User: Which surface of the 4-methylmuconolactone methylisomerase MmlI, from Cupriavidus, does this nanobody cover?

Target: MIRMLYLLVKPEGMSDDTFRAECLRHDEMSRGVPGLHKYEVRLVAEQPTDTHVPFFDIGHVDAIGECWFENEAAYESYLASDIRKEWFEHGKTFIGQLKPFRTAPVSGDDNVAG

Starting nanobody: EVQLLESGGGLVQPGGSLRLSCAASGRTSVILNMAWFRQAPGKERELVSEIWGNGRIDYADSVKGRFTISRDNSKNTLYLQMNSLKPEDTAVYYCNARTFYDGKFSDYWGQGTLVTVSS

Computed backbone of the complex, before any changes:
Amino acid sequence: MIRMLYLLVKPEGMSDDTFRAECLRHDEMSRGVPGLHKYEVRLVAEQPTDTHVPFFDIGHVDAIGECWFENEAAYESYLASDIRKEWFEHGKTFIGQLKPFRTAPVSGDDNVAG
Amino acid sequence: EVQLLESGGGLVQPGGSLRLSCAASGRTSVILNMAWFRQAPGKERELVSEIWGNGRIDYADSVKGRFTISRDNSKNTLYLQMNSLKPEDTAVYYCNARTFYDGKFSDYWGQGTLVTVSS
Repeated sequence: MIRMLYLLVKPEGMSDDTFRAECLRHDEMSRGVPGLHKYEVRLVAEQPTDTHVPFFDIGHVDAIGECWFENEAAYESYLASDIRKEWFEHGKTFIGQLKPFRTAPVSGDDNVAG
Repeated sequence: EVQLLESGGGLVQPGGSLRLSCAASGRTSVILNMAWFRQAPGKERELVSEIWGNGRIDYADSVKGRFTISRDNSKNTLYLQMNSLKPEDTAVYYCNARTFYDGKFSDYWGQGTLVTVSS
């Protein structure tokens, strides 16, 4: 599995209700995107600052998104698809800032049941 | 714009089989999912089965194990294999495609094909 993680910040002036509604719409669209095995988005409920190791301040974050791809071929199919382009155009309407991470498992490969 | 054309309906005895086809043309590269719906006389249109661009498939409980949806992307054609047909499967079957393009969701429908299951 290839897993991409995203930190999302809503545009200035967008309400939390509008941002939540657009996240739901983006999630619904994700099922139409070739090569995209799974998409998940979670709203950030709080950003705690009292940590038992030194705090790393990344600023405000509104949501965390994740994309799963079965393999490199699925990822390349995803990058090339017209639906992914439309999905990203939708993203531009409700995502003000984005920080992507391509992750790796600590050991072996990720397997997603079901 | 997307155009949908169904075929394969007809009269069949209980326990019989039919295969429906739906040819899609036009702006097919922005289709999110395709589906079969059906409408019996005097009833609301209901979802039978759908297939999404990521390969996910869903069936209505009433048809699980008897109907199989599939899609041939090279021909832009949706299929519904209907086995073990019952009189309650009698309906007009509609092909549906849902798109997202230029900031808008749109639904496109075929004209329908009649399936009659009768002795």

Advisor: It covers a mostly helical patch, with the target's Arg25, Met29, Arg31 and Gly32 in one stretch and Asp82, Ile83, Glu86 and His90 in another. Numbering runs sequentially along each chain, without an antibody scheme. All structures here are computed, and each outcome rests on a prediction model's assessment of the interface, with no assay behind it.

User: The first trial is R56D, in the binder's CDR2, where Arg56 has no lasting contact with the target. What happens?

Advisor: Predicted affinity rises. Asp56 forms a salt bridge with the target's Arg31, so the likely benefit is that a positive charge near that arginine gives way to a complementary one. This becomes the best design so far.

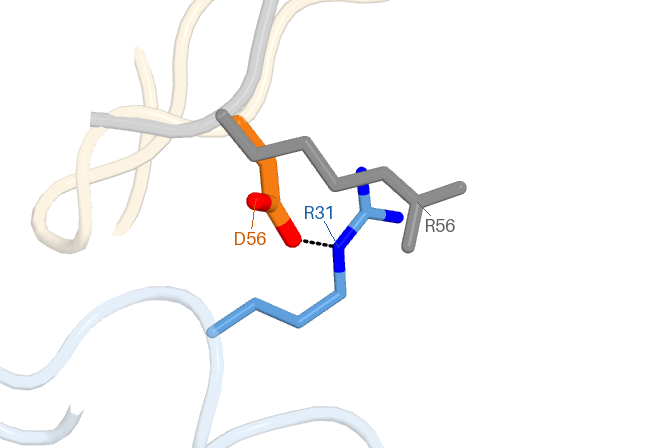
R56D beside the target's Arg31, with the old side chain gray, the new one orange and target residues blue. Dashes in these pictures mark polar contacts in a single prediction; the text goes by what most predictions agree on, which may be fewer bonds.

User: What about D56E, lengthening the side chain that pairs with the target's Arg31?

Advisor: Predicted affinity holds level. Glu56 makes the same salt bridge, suggesting that the charge matters more than the exact reach. Asp56 stays.

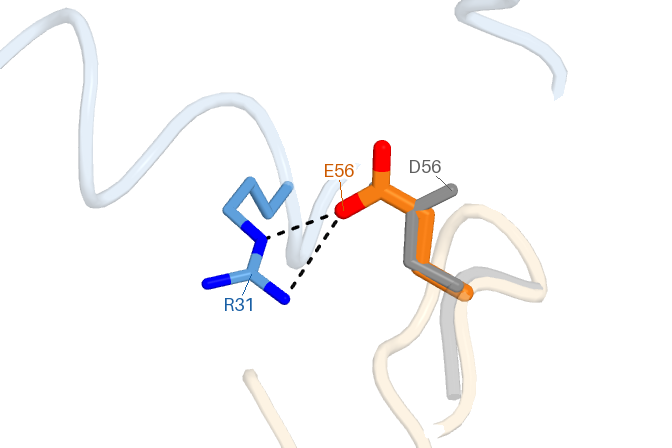
D56E with the target's Arg31.

User: In CDR3, the binder's Tyr101 rests against the target's Glu86. How does Y101L fare?

Advisor: About the same by the score. Leu101 also rests against Glu86, while the binder's Asp102 now lies near that glutamate, like charge beside like. The aromatic ring seems dispensable, but with no gain, Tyr101 remains.

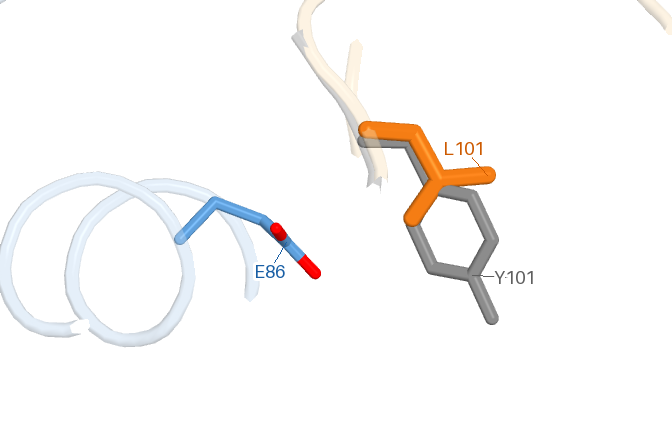
Y101L with the target's Glu86.

User: The binder's Asn54 lies against the target's Arg31, and their backbones share a hydrogen bond. What does N54E do?

Advisor: It brings a large predicted loss. The model cannot place this variant reliably, so there are no new contacts to read. Possibly a longer, charged side chain disturbs the CDR2 turn that presents the backbone to Arg31. Asn54 is kept.

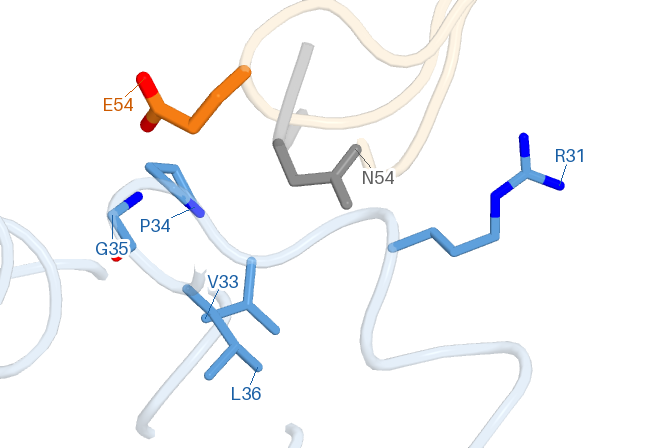
N54E laid onto the earlier design's pose, with the target's Arg31, Val33, Pro34, Gly35 and Leu36.

User: In CDR1, the binder's Ser29 touches the target's Asp82 and hydrogen-bonds to it. And with S29N?

Advisor: The prediction is essentially unchanged. Asn29 preserves both the contact and the hydrogen bond, so either small polar side chain appears to suit this carboxylate. Ser29 stays.

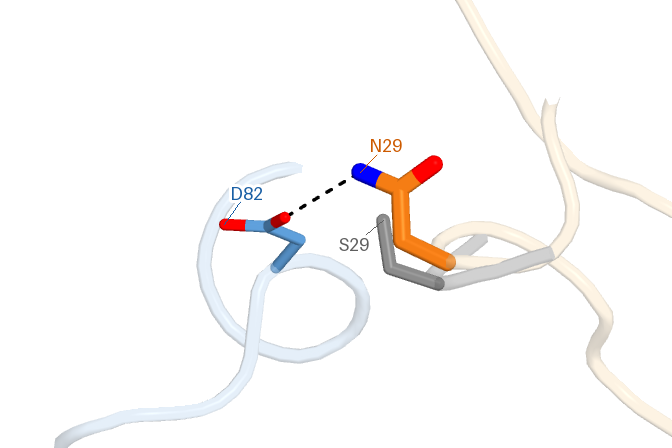
S29N with the target's Asp82.

User: The binder's Ile31 only grazes the target's Gly32 and Ile83. What comes of I31F?

Advisor: Neither a predicted gain nor a loss. Phe31 is just as marginal against those residues, so the added bulk probably finds little target surface to cover. Ile31 is retained.

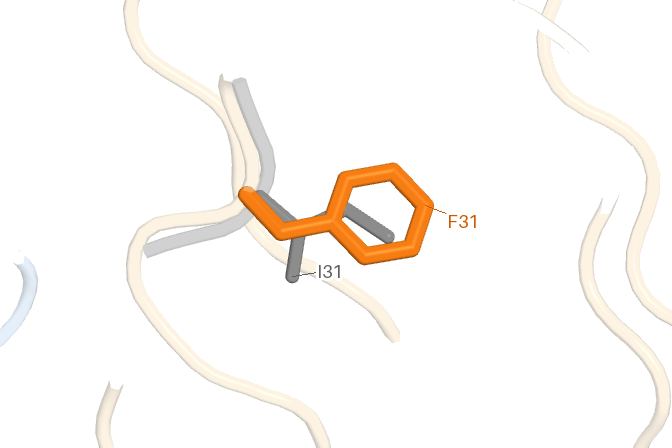
I31F, with no target residue close enough to be drawn.

User: How about Y101N, at the binder tyrosine that leans on the target's Glu86?

Advisor: Predicted affinity stays about where it is. Asn101 only brushes Glu86, and the binder's Asp102 again sits near that like charge. With tyrosine, leucine and asparagine faring alike, this side chain seems to contribute little. Tyr101 stays.

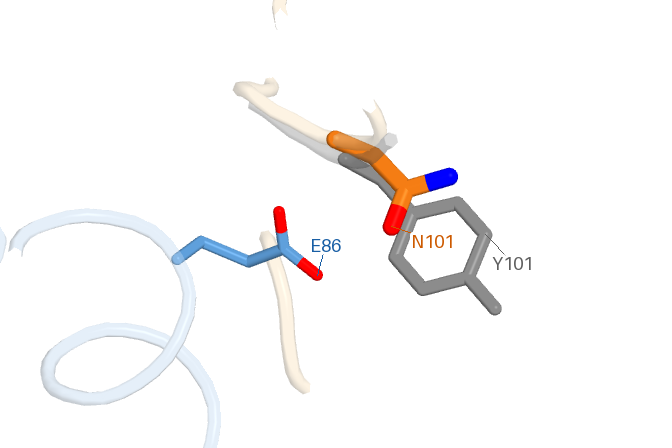
Y101N with the target's Glu86.

User: The binder's Gly53 makes a backbone-to-backbone hydrogen bond with the target's Arg31. What is the outcome of G53Y?

Advisor: Predicted affinity falls sharply, and no dependable binding pose emerges. Glycine allows close backbone approach and unusual turn geometry, and a tyrosine could spoil either, though that is only an inference. Gly53 remains.

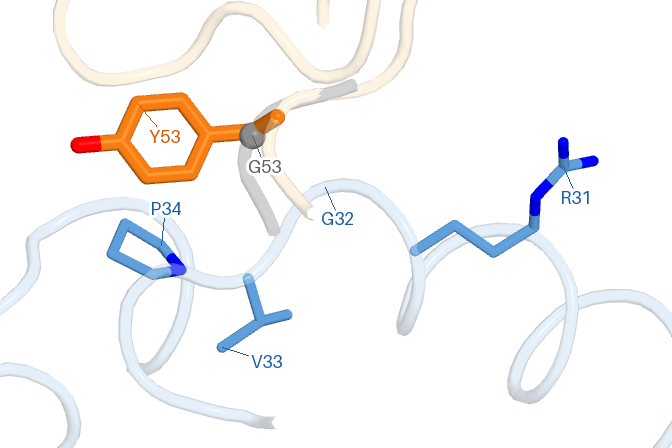
G53Y with the target's Arg31, Gly32, Val33 and Pro34.

User: Next is D56N, which turns the aspartate bridging to the target's Arg31 into an amide.

Advisor: That is inferior by the score. Asn56 holds no persistent contact with the target. Because it is nearly the same size as aspartate, the missing negative charge is the likely cause, consistent with glutamate being tolerated. Asp56 is kept.

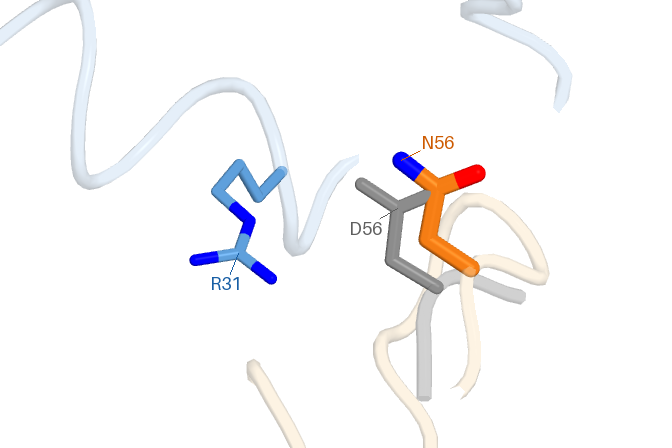
D56N with the target's Arg31.

User: What does I31V do to the binder isoleucine that skims the target's Gly32 and Ile83?

Advisor: It leaves predicted affinity much as it is. Val31 retains only a faint touch on Gly32. Larger and smaller hydrophobic residues both pass here, as expected of a peripheral position. Ile31 stays.

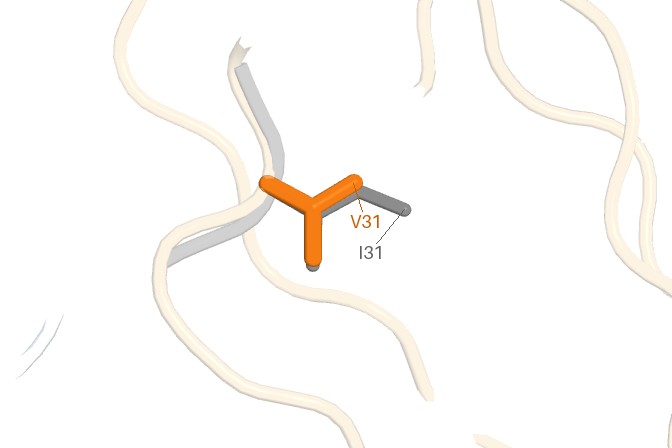
I31V, with no target residue near enough to be shown.

User: Its neighbor, the binder's Leu32, sits against the target's Gly32 and Ile83. How does L32Q compare?

Advisor: It gives a predicted loss. Gln32 still meets Gly32 and adds a hydrogen bond to the backbone of the target's Met29, but the Ile83 contact is gone. The polar bond apparently cannot make up for the lost hydrophobic fit, and Leu32 remains.

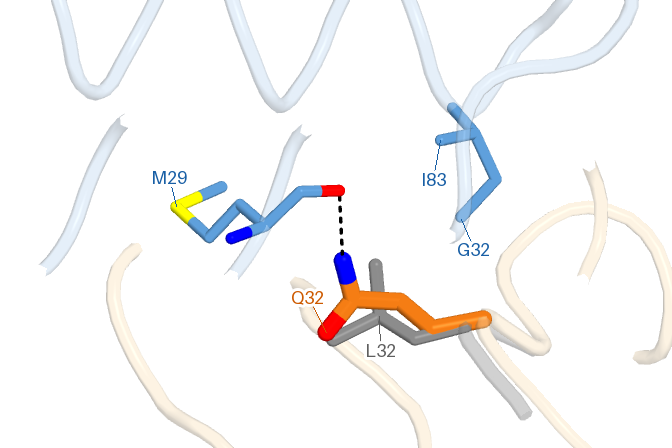
L32Q with the target's Met29, Gly32 and Ile83.

User: In the best design so far, the binder's Phe100 lies against the target's Met29 and His90. What follows from F100Y?

Advisor: A predicted gain. Tyr100 keeps those contacts and also reaches Glu86, while the binder's Trp52 now touches the target's Glu28. The hydroxyl may suit the polar rim while the ring still covers methionine, although no new hydrogen bond is evident. The best design so far now carries R56D and F100Y.

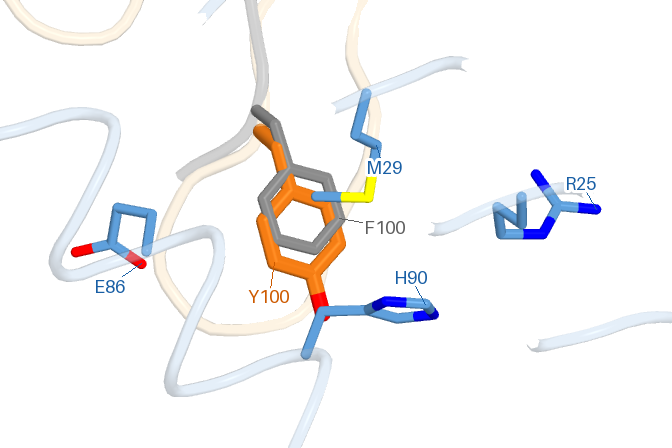
F100Y with the target's Arg25, Met29, Glu86 and His90.

User: The binder's Leu32 now nestles among the target's Met29, Gly32 and Ile83. What about L32R?

Advisor: It is far inferior by the score. Arg32 makes only glancing contact with those residues and Glu28. Elsewhere, the binder's Trp52 parts from the target's Glu28, and its Phe105 from Arg25. As with glutamine, a polar group seems ill suited to this hydrophobic spot, and a long, charged one may unsettle its surroundings. Leu32 stays.

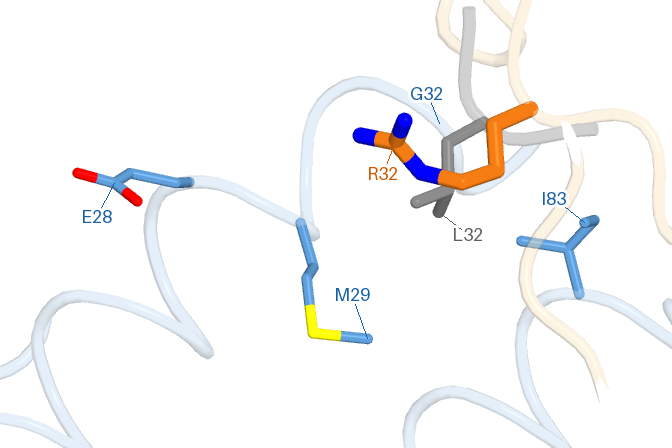
L32R with the target's Glu28, Met29, Gly32 and Ile83.

User: With Tyr100 in place, the binder's Asp56 still pairs with the target's Arg31. How does D56N fare in this setting?

Advisor: Predicted affinity falls again. The salt bridge disappears and Asn56 finds no stable partner, reinforcing the inference that this position needs a negative charge. Asp56 is retained.

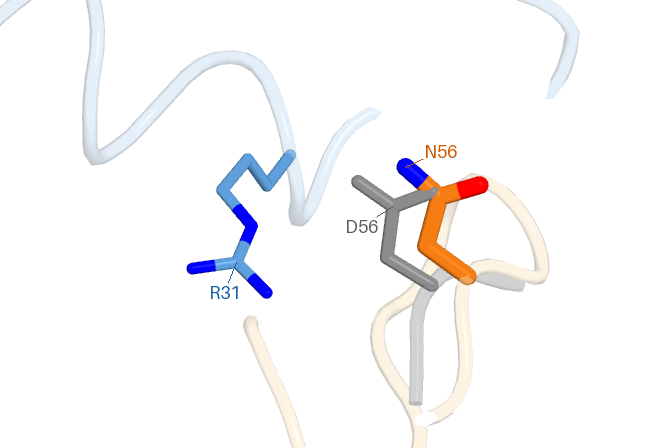
D56N in the Tyr100 design, with the target's Arg31.

User: And S29Y, at the binder serine that contacts and hydrogen-bonds to the target's Asp82?

Advisor: The result is a predicted loss. Tyr29 lies against Asp82 without the hydrogen bond. Serine and asparagine both make that bond, so tyrosine probably holds its hydroxyl too far out. Ser29 remains.

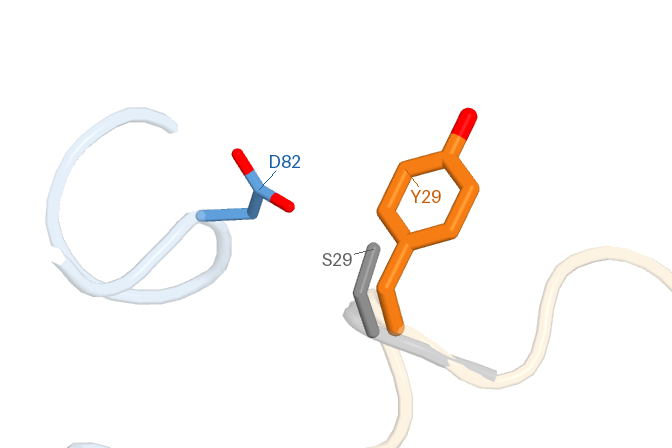
S29Y with the target's Asp82.

User: In CDR3, the binder's Phe105 leans on the target's Arg25 and Met29. What does F105V do?

Advisor: Predicted affinity rises. Val105 has no sustained contact with the target. The binder's Ser29 gains a backbone-to-backbone hydrogen bond with the target's Ile83, while Trp52 loses its touch on Glu28. Removing the ring may let the nanobody settle differently, but the contacts do not clearly explain the gain. The mutation is carried forward.

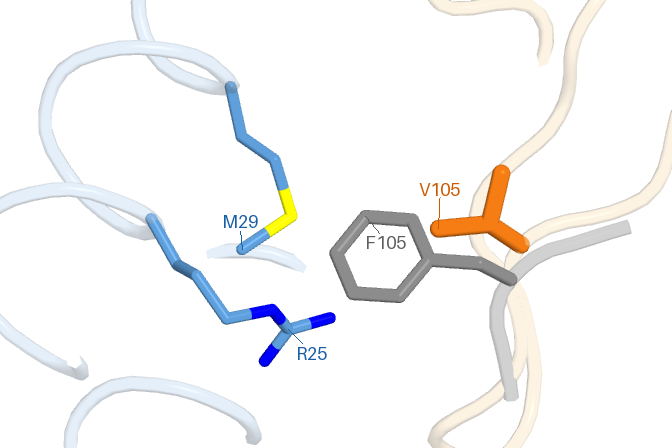
F105V with the target's Arg25 and Met29.

User: Which design comes out best overall?

Advisor: The one combining R56D, F100Y and F105V, which is far superior to the start by the score and has a confidently predicted interface.

Final nanobody: EVQLLESGGGLVQPGGSLRLSCAASGRTSVILNMAWFRQAPGKERELVSEIWGNGDIDYADSVKGRFTISRDNSKNTLYLQMNSLKPEDTAVYYCNARTYYDGKVSDYWGQGTLVTVSS

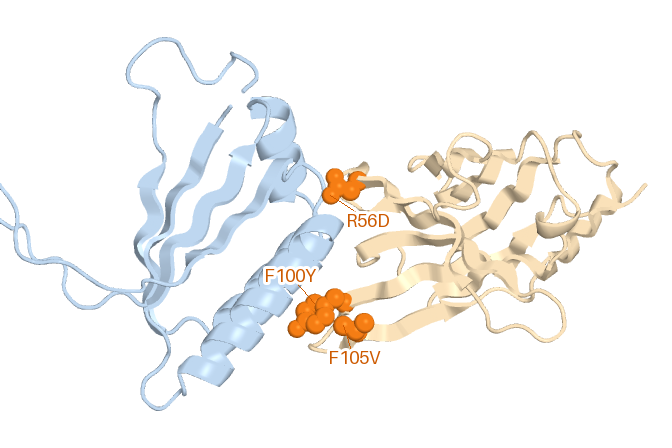
The whole final complex, with the target pale blue, the binder pale orange and the side chains that differ from the start as orange spheres.

User: So what does this target want from a binder?

Advisor: The predictions favor an acidic CDR2 around the target's Arg31, with aspartate or glutamate at binder position 56. The binder's Gly53 and Asn54 hydrogen-bond to that arginine through the backbone and are best preserved. Trp52 lies against it and Asp58 adds a salt bridge in the final model, though neither is tested by mutation.

In CDR1, they favor a small hydrogen-bonding side chain at position 29, facing the target's Asp82, and hydrophobic leucine at 32, against Met29, Gly32 and Ile83. In CDR3, tyrosine is preferred to phenylalanine at 100, across the target's Met29, Glu86 and His90, and valine to phenylalanine at 105. Binder positions 31 and 101 tolerate the replacements tried.

The changes to avoid, by these predictions, are bulk at binder positions 29 and 53, glutamate at 54, polar or charged residues at 32, and losing the negative charge at 56.